Shaping a minibinder for a sigma-70 region 4 domain protein

The target is a bacterial protein containing an RNA polymerase sigma-70 region 4 domain. Its site is helical, with a nonpolar stretch running from methionine and leucine past a tryptophan, bordered by charged side chains.

Target sequence: MQKWEEIEQKKEYLKGYIKAKNREALIKDQIQQLRLDTMFPALQGDGMPRGSSQKDLSDYTAKIESLMEELKKEWVESVIRYERIRKAINKMNDEQEKEALTRYYILREKWKEIKNKMGVSEAKLYRIYDRALENFEIL

Starting binder, 69 residues: SEEQEIKDAIDVAIAIVKPEAPKMTPEERRQVQSQTDALRKVRNDEGLSVKEKVKALEDYADFVIRLLN

The predicted pose of the binder on its target:
């Protein structure tokens, strides 16, 4: 395996928590939107509230339950990814490398915020990050 | 080990839920504490399999997700 492929595998492993949290947020937004659409059909340009049928209420309930099940699955995935990633980062020796990876992949901070909190230049942060990826070992 | 991984995941789940307390009523906080205590007992029970501990974590997740959403 070439070095650039190893780095990409490490990034993919590290992104697991970020991805799970992003999908959780999207599912929460879908639940909220479905609730709003069902409660306030007039906001959809309908003009008048409409009575619900038993089938419409059943369809709504089934959709909400399906989204809740997906949300639970993503939450459990995020818990598992959080633990694995945090453990792998904590095995590293260099404190700046551990902090950079933790802030980016666990705390999900933006690069400007990480740079400022670590007290380093943007250029130095990128060098720390590059070294961190080289030294990171997938568990 | 697989068992240590699920124990660690349980610990993370409990830690992640703790800051959600301000979103809960006092009654909901009592329910969450009861579920958290039950999950901790499962975590610490050496007689329970990995599969049983995973099931307990999933049940805890279902409870928390439905309470908060």
């Amino acid at each position: 395996m070439q070095k650039w492929e190893e780095i990409e595998q490490k990034k993919e492993y590290l992104k697991g928590y970020i991805k799970a949290k992003n999908r959780e947020a999207l599912i929460k937004d879908q639940i909220q939107q479905l609730r709003l659409d069902t409660m306030f059909p007039a906001l959809q340009g309908d003009g008048m509230p409409r009575g619900s049928s038993q089938k419409d209420l059943s369809d709504y309930t089934a959709k909400i339950e399906s989204l809740m099940e997906e949300l639970k699955k993503e939450w459990v995935e995020s818990v598992i990814r959080y633990e694995r990633i945090r453990k792998a980062i904590n095995k590293m020796n260099d404190e700046q490398e551990k902090e950079a990876l933790t802030r980016y992949y666990i705390l999900r901070e933006k690069w400007k915020e990480i740079k400022n909190k670590m007290g380093v230049s943007e250029a130095k942060l990128y060098r720390i990050y590059d070294r961190a990826l080289e030294n990171f070992e997938i568990l | 080990s697989e068992e240590q991984e699920i124990k660690d995941a349980i610990d993370v789940a409990i830690a992640i839920v703790k800051p959600e307390a301000p979103k809960m009523t006092p009654e909901e906080r009592r329910q969450v504490q009861s579920q958290t205590d039950a999950l901790r007992k499962v975590r610490n029970d050496e007689g329970l399999s990995v599969k049983e501990k995973v099931k307990a974590l999933e049940d805890y997740a279902d409870f928390v997700i439905r309470l908060l959403n």

Binder helices 1 and 3 lie against the site, around target W75. All structures here are models, and every stated effect on binding comes from a computed interface score rather than a measurement. Each step mutates the running best and is compared with it.

Binder V17, on helix 1, rests against target W75. What does V17L do? The score is essentially unchanged, so the starting design stays. Leucine makes no steady target contact, and binder I16 also leaves W75, suggesting that these contacts count for little here.

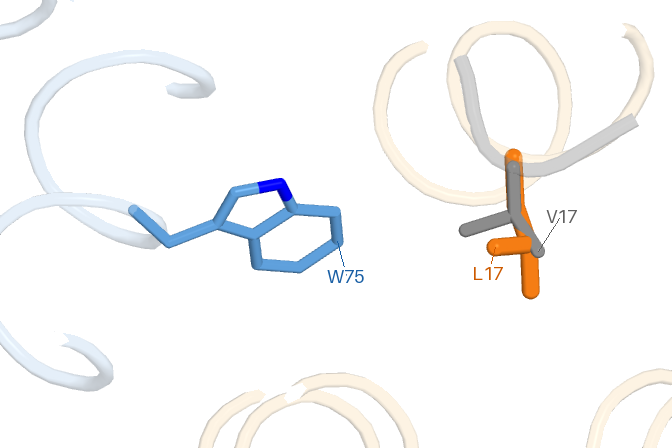
V17L beside target W75, with the old side chain gray, the new one orange and target residues blue. These views use one predicted model apiece and draw its polar contacts as dashes; the description keeps to bonds found in a majority of the models.

Binder D8 sits against like-charged target E83 and forms a salt bridge with K87, while binder R66 pairs with target E65. How does D8F/R66K fare? It brings a large predicted loss, and no reliable pose emerges. Losing the aspartate's bridge may matter, but neither mutation is tested alone.

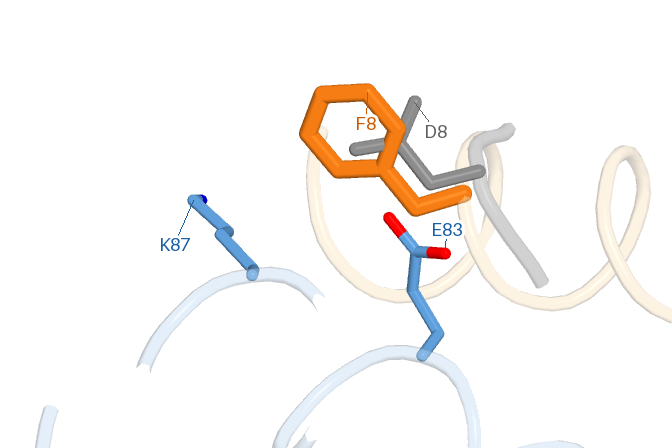
D8F with target E83 and K87.

On helix 3, binder A61 touches target W75. What follows from A61Q? The variant is far inferior by the score and cannot be placed with confidence. Glutamine probably needs more room than this spot offers.

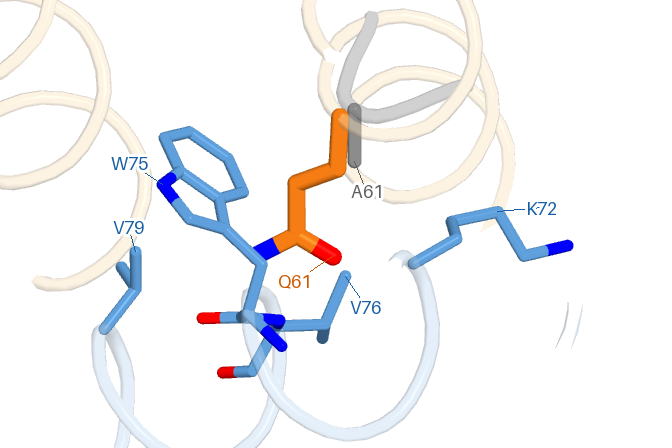
A61Q laid onto the earlier design's pose, with target K72, W75, V76 and V79.

Binder E5, early in helix 1, has no lasting target contact. Does the charge reversal E5K matter? Predicted binding hardly moves, and the mutation is not kept. Lysine finds no regular partner either, as expected at the interface's edge.

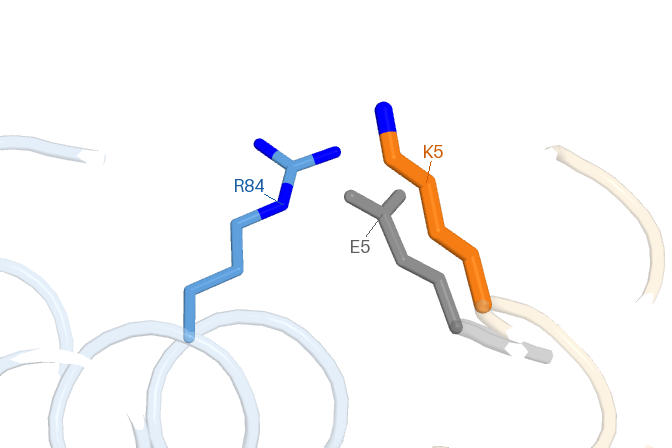
E5K near target R84.

Binder E58, on helix 3, only grazes target K72. What comes of E58V? It gives a predicted gain and becomes the running best. Valine packs against K72, plausibly using the hydrocarbon stretch of the lysine as a nonpolar surface. Binder E5 also picks up a salt bridge with target R84.

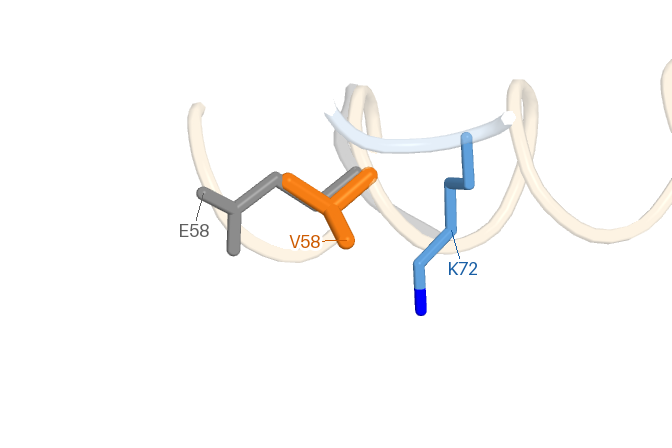
E58V against target K72.

Binder A9 barely reaches target V79 and E83. The terminal binder residue, N69, contacts target K28, M68 and L71, with a backbone hydrogen bond to R35. What about A9I/N69V? The pair is superior by the score, and both are carried forward. I9 packs against target I80 and E83, while V69 trades K28 for I31 and keeps the hydrogen bond. Added nonpolar packing is the likely reason, though the credit cannot be divided.

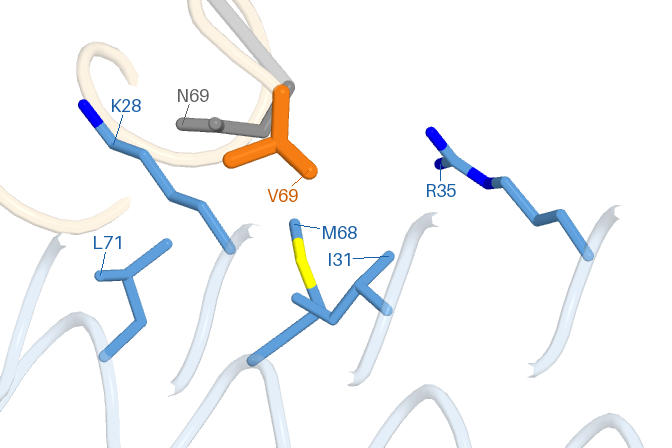
N69V among target K28, I31, R35, M68 and L71.

Binder A61 still faces target W75. How does A61E, with a negative charge, compare? The predicted loss is large, again without a trustworthy pose. Since neutral glutamine fares similarly, bulk or polarity seems a better explanation than charge alone.

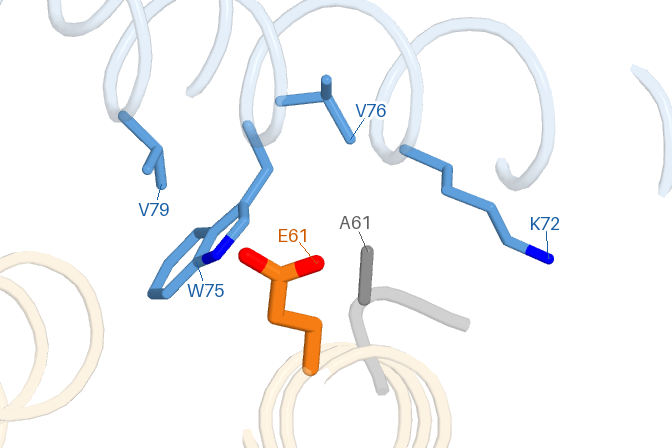
A61E with target K72, W75, V76 and V79.

In the running best, binder I16 on helix 1 touches target Y82. What is the effect of I16F? A predicted gain makes this the new running best. Phenylalanine retains Y82 and reaches target Y17, W75 and V79. Its broad ring probably covers this aromatic patch more fully than isoleucine can.

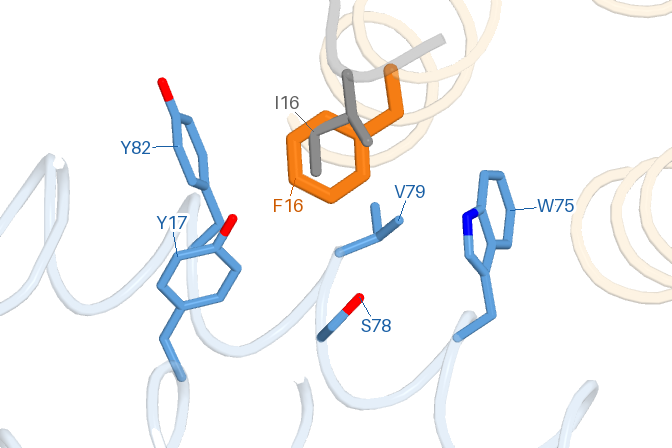
I16F among target Y17, W75, S78, V79 and Y82.

Next door, binder V17 still leans on target W75. What happens with V17Y? It is inferior by the score and is dropped. The tyrosine only brushes W75, binder Y60 now touches that ring, and binder V69 loses target L71. Leucine was tolerated here earlier, so the bulkier ring may be shifting the fit.

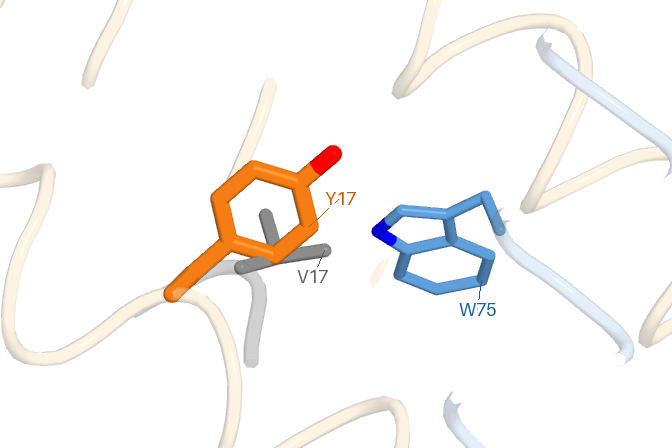
V17Y beside target W75.

Binder A13, on helix 1, lies against target W75 and V79. Where does A13T lead? The result is a predicted loss. Threonine keeps W75 but loses V79, and binder F16 comes off W75 as binder V64 meets it. A larger side chain here seems to disturb the packing around the tryptophan.

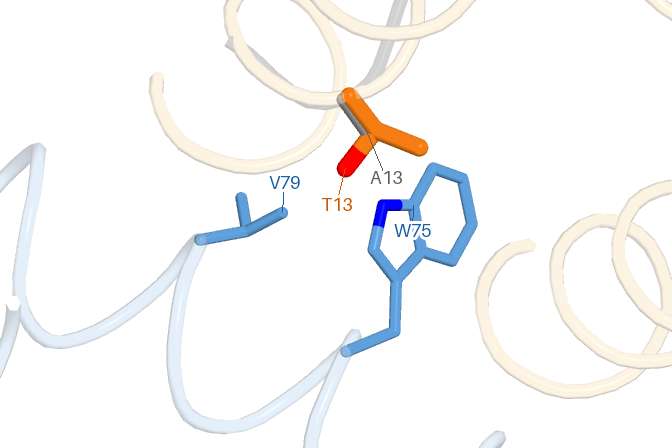
A13T with target W75 and V79.

Binder I9 contacts target I80 and E83. Does its isomer, in I9L, make a difference? The two score about level, so isoleucine stays. Leucine holds those contacts and adds target V79, suggesting that exact shape matters little here.

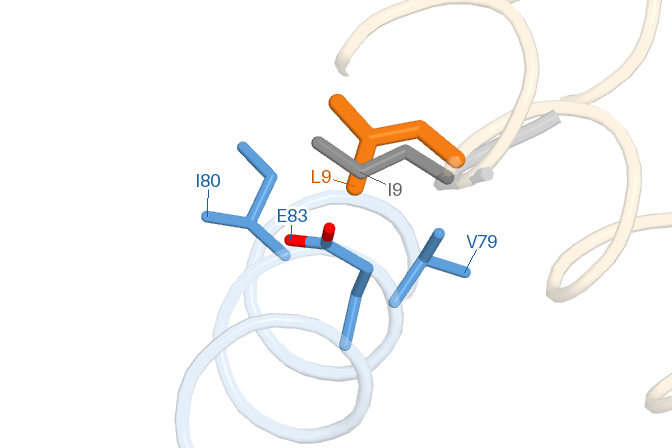
I9L with target V79, I80 and E83.

Binder A13 touches target W75 and V79, and binder I65 on helix 3 touches target M68, L71, K72 and W75. How does A13L/I65V turn out? The combination is inferior by the score. Both positions keep their partners, but binder F16 again loses W75. The echo of A13T hints at crowding at position 13, although the shorter valine could also contribute.

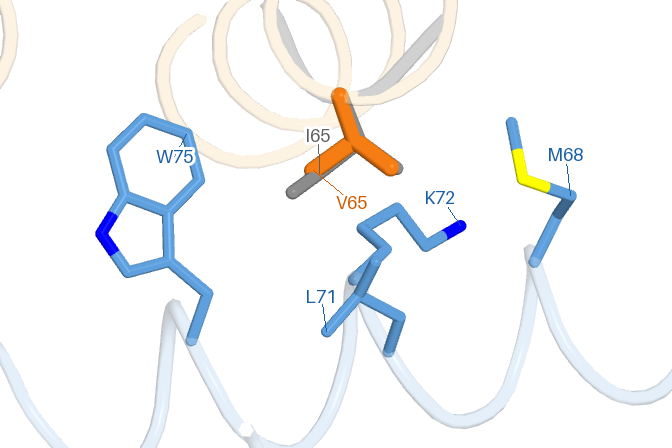
I65V with target M68, L71, K72 and W75.

Back at binder I9, against target I80 and E83, what does shortening it with I9V do? There is no appreciable predicted change, and I9 remains. Valine reaches the same partners, which apparently need no more than a modest aliphatic side chain.

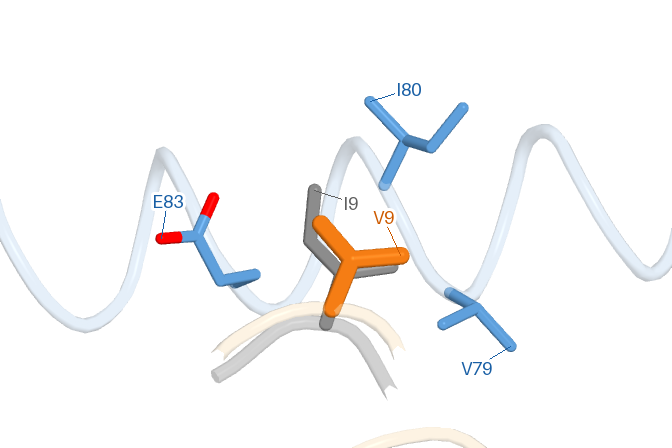
I9V with target V79, I80 and E83.

Binder A61 remains against target W75. What does the compact, branched side chain of A61T bring? It yields a predicted loss, milder than with glutamine or glutamate. Threonine touches target K72, W75 and V76, but binder I65 loses K72. All these replacements fit the idea of a tight space best suited to alanine.

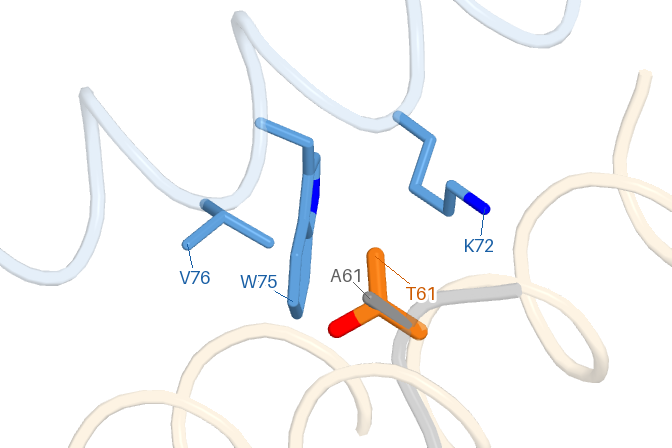
A61T with target K72, W75 and V76.

Binder E5 now forms a salt bridge with target R84. What does neutralizing it with E5Q do? By the score the designs are about equal, so E5 stays. Glutamine just skims target E83 and R84, implying that this peripheral bridge contributes little.

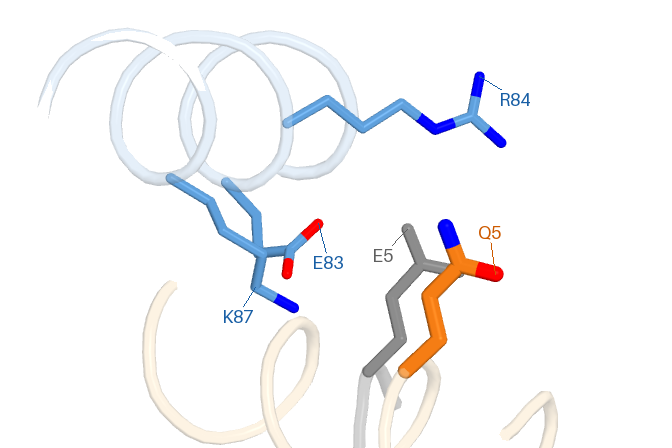
E5Q near target E83, R84 and K87.

Binder V69 contacts target I31, M68 and L71, and its backbone bonds to R35. How does V69W compare? Predicted binding is much the same, and valine is retained. Tryptophan exchanges I31 for target K28 and Q32 while preserving the rest. The chain end probably has room for bulk without profiting from it.

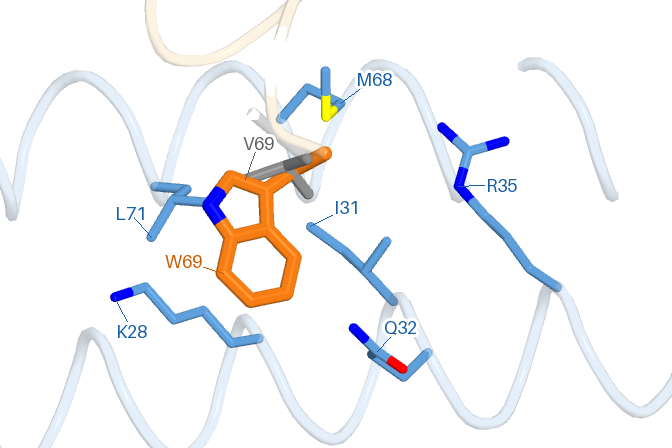
V69W among target K28, I31, Q32, R35, M68 and L71.

The best design overall carries A9I/I16F/E58V/N69V. It is far superior to the start by the score, and its interface is modelled with confidence.

Final binder: SEEQEIKDIIDVAIAFVKPEAPKMTPEERRQVQSQTDALRKVRNDEGLSVKEKVKALVDYADFVIRLLV

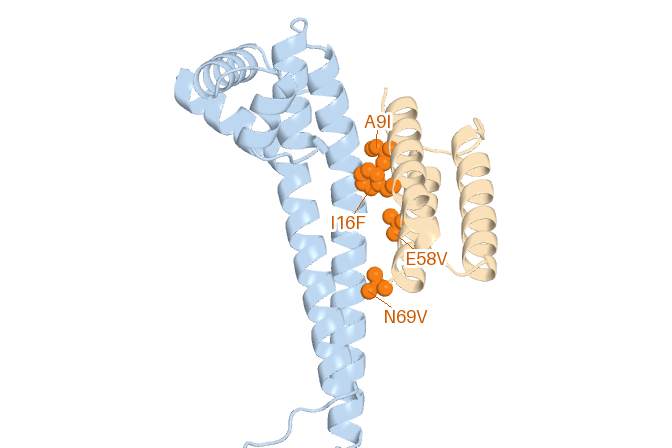
The final complex, with the target pale blue, the binder pale orange and side chains that differ from the start as orange spheres.

For this target, the predictions favor close nonpolar packing around target W75. Binder positions 13 and 61 do best as alanine, while position 16 prefers phenylalanine reaching toward target Y17 and Y82. Binder V12, V17 and I65 complete this core, and valine at 58 suits the stem of target K72.

The ends are more forgiving in the models. Binder position 9 accepts isoleucine, leucine or valine against target I80, and position 69 accepts valine or tryptophan with its backbone bonded to target R35. Charge at binder position 5 matters little. The salt bridges from binder D8 to target K87 and binder R66 to target E65 are prudent to keep, though their separate worth is unknown. The predictions argue against tyrosine at binder position 17, enlargement at 13 and, above all, long polar side chains at 61.